Replacements in a minibinder against a MazG domain protein

The target is the NTP pyrophosphohydrolase MazG putative catalytic core domain-containing protein from the Parcubacteria group.

Target sequence: MTKNKTQIEKLAEKARLVIKKYQEQYPETKMDRDYLPFKITEEWGECLQVYLMLTDRGRQKGKTKKEIQELLADEFADVFAYLLVFAENEGVDLPKTLTKKWFKYLKNKKP

Starting binder sequence: GEEAVATLFLQLELRMLRRVVRYLRRYMRGAAAARRRGEKPVTLRQARRAWRIYLRFERELFAAFDPSLSPAVQMARMEAAFRRAQRRLRRVFR

A model of the two together, with the target as the first chain:
Amino acid sequence: MTKNKTQIEKLAEKARLVIKKYQEQYPETKMDRDYLPFKITEEWGECLQVYLMLTDRGRQKGKTKKEIQELLADEFADVFAYLLVFAENEGVDLPKTLTKKWFKYLKNKKP
Amino acid sequence: GEEAVATLFLQLELRMLRRVVRYLRRYMRGAAAARRRGEKPVTLRQARRAWRIYLRFERELFAAFDPSLSPAVQMARMEAAFRRAQRRLRRVFR
């Protein structure tokens, strides 16, 4: 079967290569099947911390609002990269599933 | 009022995430790395239990976030959920 790769699939491939380089640099890291959900949990925590800083509900740590916004973008990228690779490892076709679960409501269906 | 409830929700979620993530990181680093840092290694079983404790806490936190209840009741239930999760973690890592 010949497939045209989606942008999501291309991003997941790049993210996987980065994780592979990390594994080569730190071979002691336990990268079993639970590694990716554990990393998503960790990066969500980092994302949440920055969100609280941005909304004046956490310590600013001497940072400007602009610096905090840049950190938020970084944390989104971390969460998203691990999520993409996790979905790929578990055989989830994200574009197809999003279309079936979410985007169908663009045709006036209830969520 | 409602802003205080949402703020507490997020603060408790972050506090629990930080506690659980310390154990997940210790597991992911591996036993040799933990020993070099002067830390007791975390097994896969312990890491999975810590992770499940966080996931259960999150569900309990959402259940407590109920606009039909007064803010004080919502916040009290959120704090109770947090204390239960703390106790569960202490049992795993005694």

Every structure and binding outcome here is a computed prediction, not a measurement.

1. What do L14Y and W51H do, when binder Leu14 lies against target Gly45, Gln49 and Leu52, and binder Trp51 against target Pro37, Phe38 and Thr41? The mutant is a better predicted binder and becomes the running best. Tyr14 hydrogen-bonds to target Gln49 and reaches Leu48, while His51 keeps tryptophan's hydrogen bond to target Thr41. The tyrosine's new bond may help, but neither replacement is tested alone.

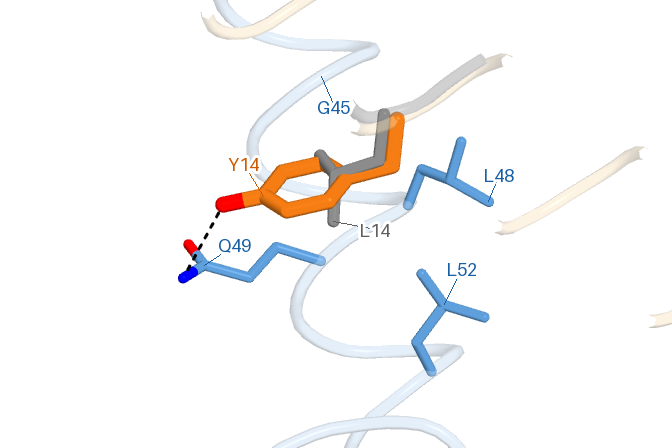
L14Y, with the old side chain gray, the new one orange, and target Gly45, Leu48, Gln49 and Leu52 blue. Each close-up shows one of several predicted models, with close polar atoms joined by dashes; the description keeps to bonds found in a majority of the models.

2. How does L17N fare, where the first helix's Leu17 rests on target Gly45? It is much more likely to bind, by the model, and is carried forward. Asn17 still touches that glycine and adds a hydrogen bond to the backbone of target Thr41. A short amide probably suits this close approach because it can engage backbone atoms as leucine cannot.

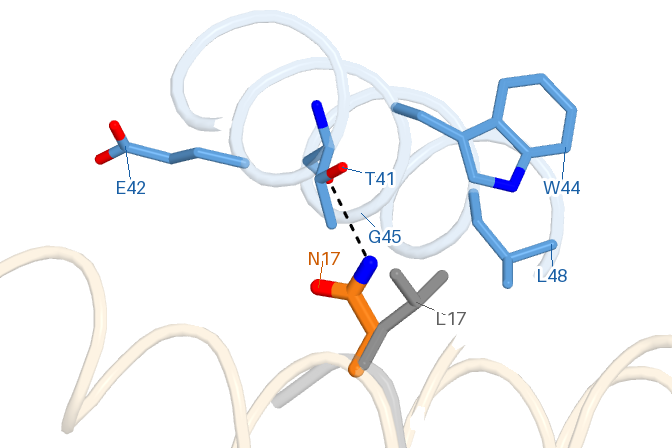
L17N beside target Thr41, Trp44 and Gly45.

3. What about R25I with M28V? Binder Arg25 forms salt bridges with target Glu42 and Glu46, and binder Met28 nestles against target Tyr35, Phe38 and Lys39. The pair is predicted to be deleterious and is dropped. Ile25 makes neither bridge and Val28 misses target Lys39, so lost charge, shorter reach or both may be responsible.

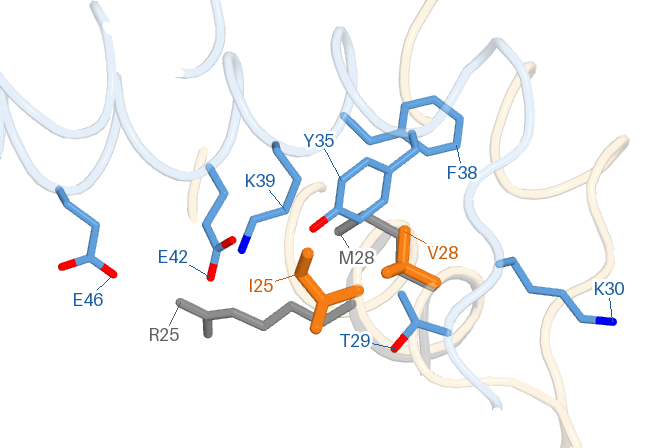
M28V and R25I with target Tyr35, Phe38, Lys39, Glu42 and Glu46.

4. Do R29D and A32E matter, when both original residues graze target Glu28, and Arg29 also brushes target Thr29? They are predicted to be neutral, and the running best stands. Glu32 sits near the like charge of target Glu28, and binder Arg25 loses its bridge to target Glu46, apparently at little net cost.

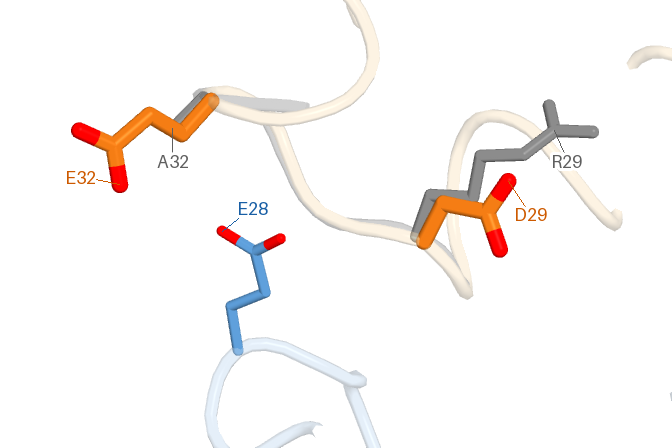
R29D and A32E near target Glu28.

5. What follows from V21Q, where binder Val21 fits against target Thr41 and Glu42? The mutant is expected to be a weaker binder and is set aside. Gln21 hydrogen-bonds to target Glu46 and the Glu42 backbone but leaves Thr41. The new bonds may not repay the loss of snug packing and the cost of stripping water from an amide.

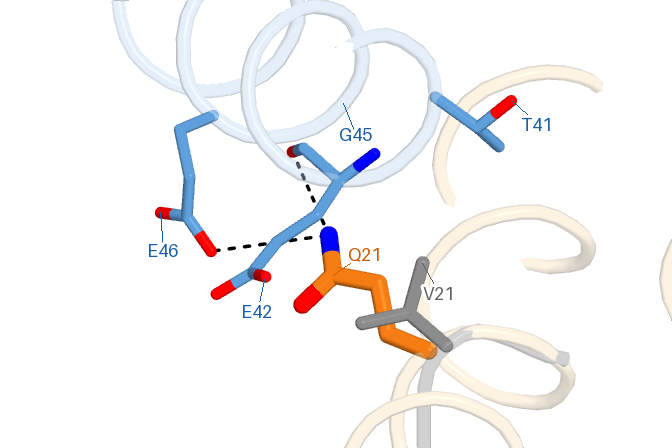
V21Q among target Thr41, Glu42, Gly45 and Glu46.

6. How does G30R affect the binder's loop, where Gly30 lightly touches target Glu28 and Lys30? It gives a poorer predicted binder and is not kept. Arg30 gains hydrogen bonds to the backbone of target Pro27 and Glu28, but binder Arg25 stops packing against target Glu42. The larger residue may disturb the neighboring fit.

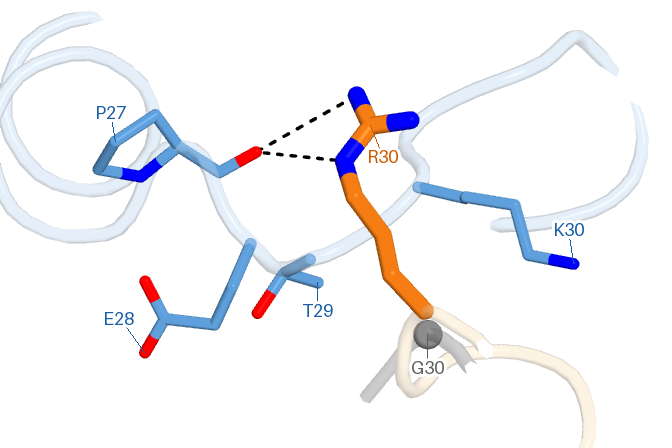
G30R alongside target Pro27, Glu28, Thr29 and Lys30.

7. And T7Q with G30H, which replace that same glycine and binder Thr7, a hydrogen-bond partner of target Arg57? This mutant is less likely to bind, by the model, and is discarded. Gln7 loses the bond, and although His30 engages target Glu28, binder Arg36 loses its salt bridge there. Either loss could contribute.

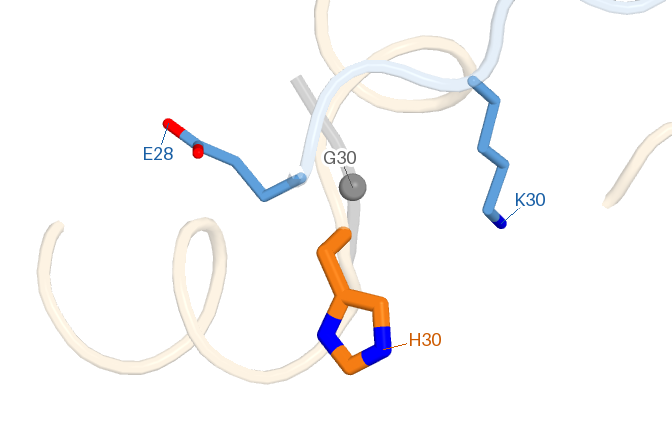
G30H with target Glu28 and Lys30.

8. What comes of Y14I, Y27F, Y54D and E58D? Binder Tyr14 and Tyr27 hydrogen-bond to target Gln49 and Asp32 respectively, Tyr54 leans on target Thr41, and Glu58 skims target Trp44. The set is predicted to be strongly deleterious and is rejected. Both hydrogen bonds vanish, Asp54 hardly reaches the target, and Asp58 has no lasting contact. The tyrosines' hydroxyls and bulk plausibly matter, though their shares cannot be separated.

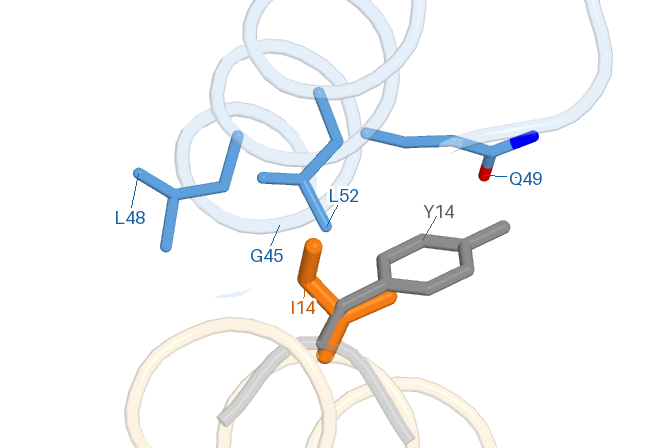
Y14I against target Gly45, Leu48, Gln49 and Leu52.

9. How do T7I, Y14K, R25K and A32V perform together? The original residues meet, in order, target Arg57, the patch around Gln49, the Glu42 and Glu46 pair, and the edge of Glu28. The mutant is expected to be a much weaker binder and goes no further. Hydrogen bonds to target Arg57 and Gln49 disappear, as do salt bridges to Glu46 and Glu28. Lys14 bonds to the backbone of target Gly45, which apparently cannot compensate.

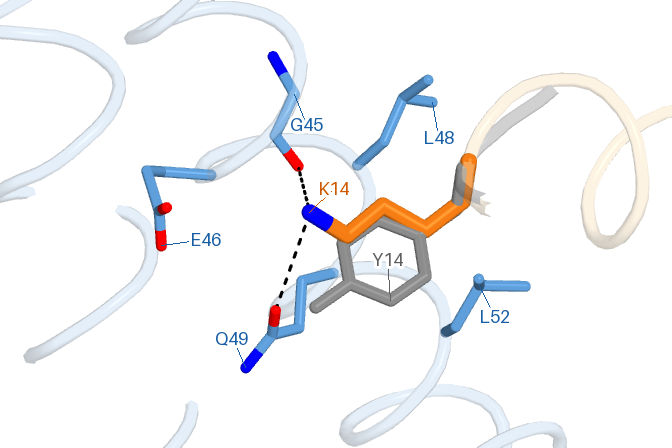
Y14K facing target Gly45, Gln49 and Leu52.

10. What does R29D do alone, given binder Arg29's glancing contact with target Glu28 and Thr29? It is about as likely to bind, by the model, and is not adopted. Asp29 stays peripheral, and binder Arg25 again loses its bridge to target Glu46, suggesting that this bridge is dispensable.

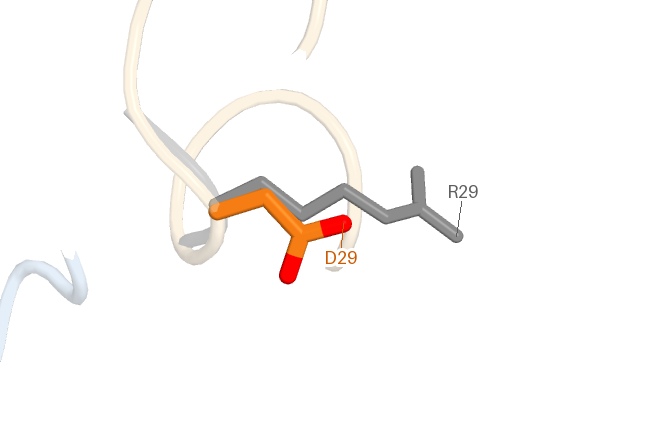
R29D, with no target residue close enough to draw.

11. What happens with R18Y, V21Y, R25Q and Y27L? Binder Arg18 has no stable partner, while Val21 meets target Thr41 and Glu42, Arg25 pairs with target Glu42 and Glu46, and Tyr27 contacts target Lys30, Asp32 and Phe38. The result is a far poorer predicted binder and is dropped. The model cannot place it reliably on the target, so no contacts are available to explain why.

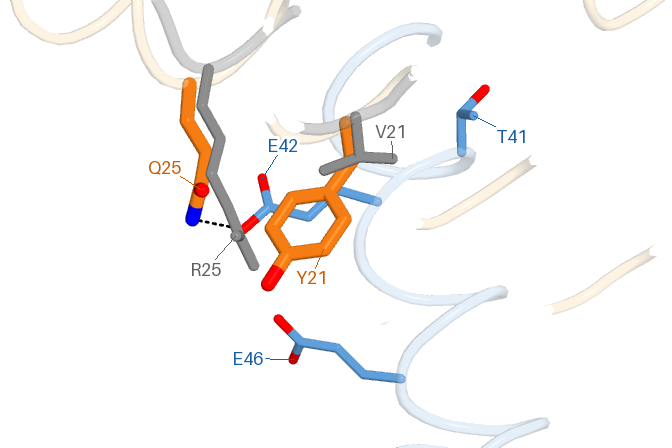
V21Y and R25Q with target Thr41, Glu42 and Glu46.

12. Does Q46E make a difference in the binder's third helix, where Gln46 has no lasting target contact? It is predicted to be neutral, leaving the running best unchanged. The glutamate also finds no partner, which probably explains the result.

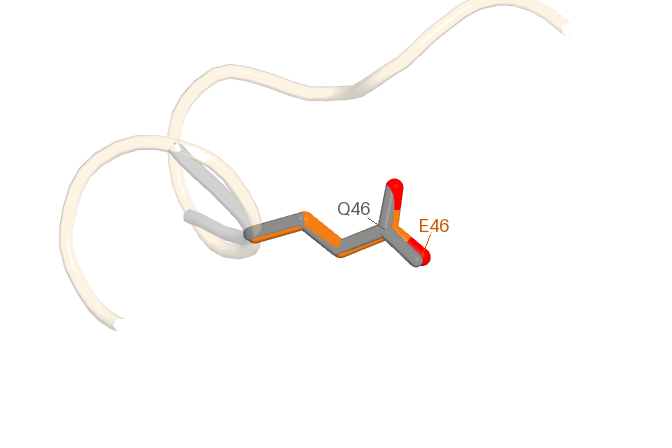
Q46E, with no target residue near enough to show.

13. Where do A6G, Q11L, M28A and R29A lead? Binder Ala6 and Arg29 only brush the target, Gln11 hydrogen-bonds to the backbone of target Arg57, and Met28 covers target Tyr35, Phe38 and Lys39. The mutant is much less likely to bind, by the model, and is abandoned. Leu11 trades the bond for contact with target Leu52, and Ala28 retains only a backbone bond to target Lys30. Lost methionine packing is a plausible cause, but it is not isolated.

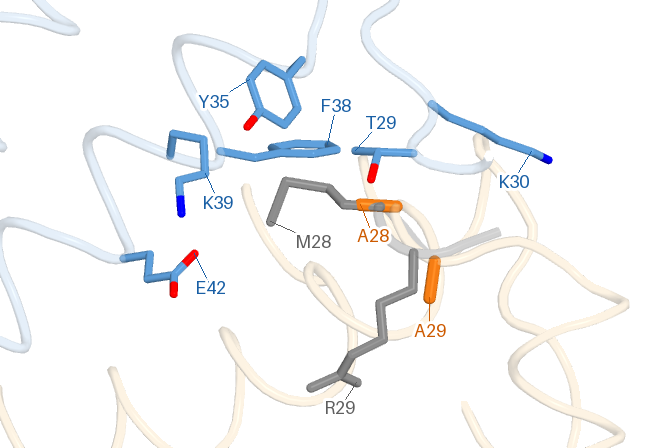
M28A and R29A near target Thr29, Lys30, Tyr35, Phe38 and Lys39.

14. What of E13V, V21N, R25H and A47F? Binder Glu13 hydrogen-bonds to target Trp44, Val21 and Arg25 both touch target Glu42, and Ala47 abuts target Phe38. The combination is expected to be a far weaker binder and is not retained. No trustworthy bound arrangement emerges, so lost polar bonds or crowding by the new phenylalanine remain guesses.

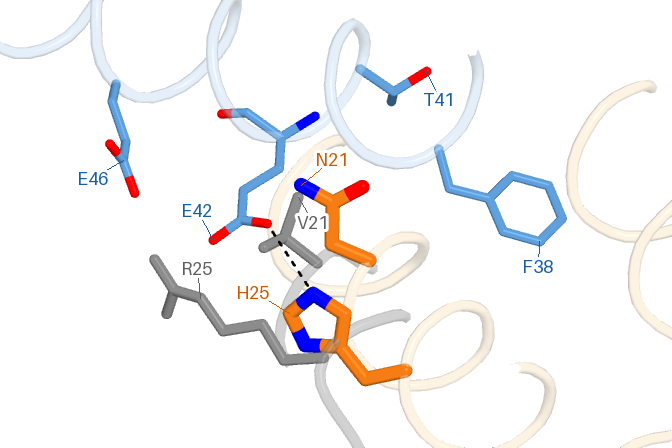
R25H and V21N beside target Phe38, Thr41, Glu42 and Glu46.

15. How do R29K, A32E, A34V and E58R fare? Binder Arg29 and Ala32 graze target Glu28, Ala34 has no steady partner, and Glu58 just reaches target Trp44. The set is predicted to be beneficial, and all four enter the running best. Lys29 and Glu32 remain marginal, while Val34 and Arg58 make no persistent contact with the target. The contacts do not explain this gain.

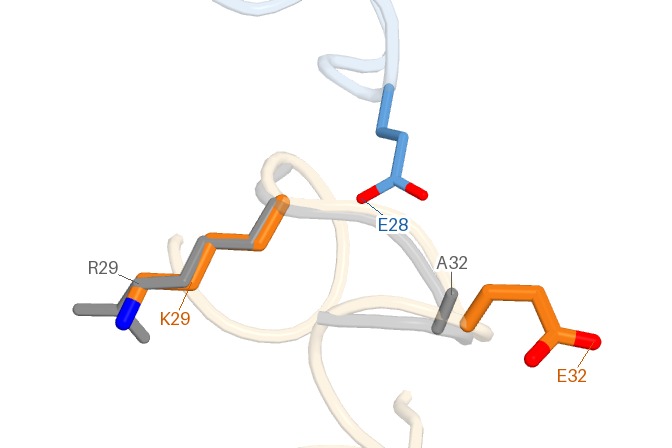
R29K and A32E next to target Glu28.

16. What does G30E do in place of the binder glycine that skirts target Glu28 and Lys30? It is an equally good predicted binder and is not taken up. Glu30 forms a salt bridge with target Lys30, and binder Arg35 takes over from Arg36 at target Glu28. Complementary charge may be why glutamate is tolerated where the arginine and histidine mutants fare worse.

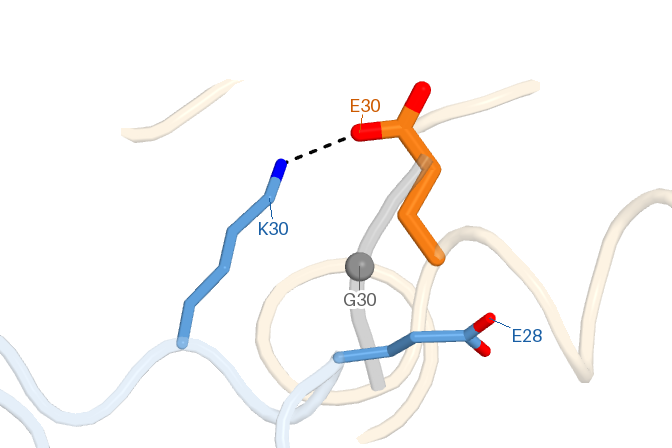
G30E beside target Glu28 and Lys30.

17. What is the effect of E3V, given binder Glu3's salt bridge with target Arg57? The replacement is predicted to be neutral, and Glu3 stays. Val3 makes no lasting contact, and binder Leu10 also parts from that arginine. A bridge so near the chain's end may be too exposed to contribute much.

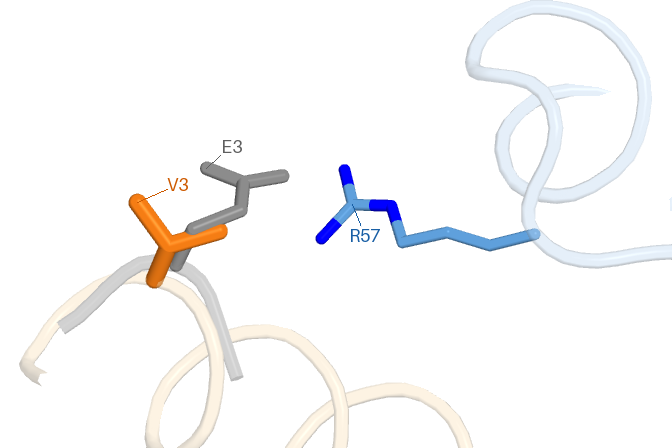
E3V near target Arg57.

18. How does R25K behave alone, where binder Arg25 bridges target Glu42 and Glu46? The mutant is expected to bind about as well, so the running best keeps arginine. Lys25 holds its packing and salt bridge with target Glu42 only, suggesting that this pairing suffices. It also points to the other replacements in mutant 9, though the background differs.

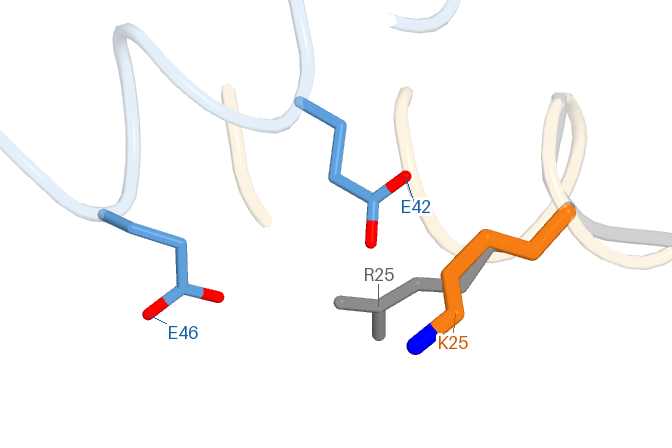
R25K facing target Glu42 and Glu46.

The overall best is mutant 15, a far better predicted binder than the start, with a confidently modelled interface. It carries L14Y, L17N, R29K, A32E, A34V, W51H and E58R.

Final binder sequence: GEEAVATLFLQLEYRMNRRVVRYLRRYMKGAEAVRRRGEKPVTLRQARRAHRIYLRFRRELFAAFDPSLSPAVQMARMEAAFRRAQRRLRRVFR

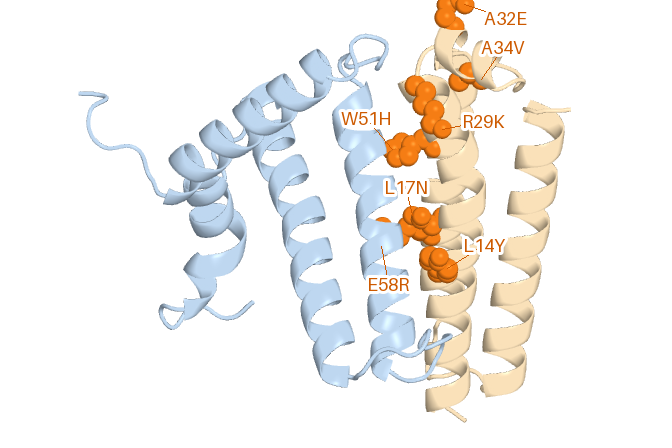
The final complex, with the target pale blue, the binder pale orange and side chains that differ from the start as orange spheres.

Against this target, the predictions favor an interface carried mainly by the binder's first helix. The clearest preferences are asparagine at 17, bonding to the backbone of target Thr41, and compact valine rather than glutamine at 21. Position 25 accepts either arginine or lysine opposite target Glu42.

Combined replacements give less direct support to binder tyrosines at 14 and 27, bonding to target Gln49 and Asp32, and to a long nonpolar side chain at 28, over target Tyr35, Phe38 and Lys39. They also suggest keeping polar residues at binder positions 7 and 11 for target Arg57, and the third helix's His51 and Tyr54 against target Thr41.

The predictions disfavor arginine at binder position 30, and replacing several of the main contact residues at once. Binder positions 3, 29 and 46 tolerate the charge changes tried, and extra hydrogen bonds appear not to help when they displace existing packing.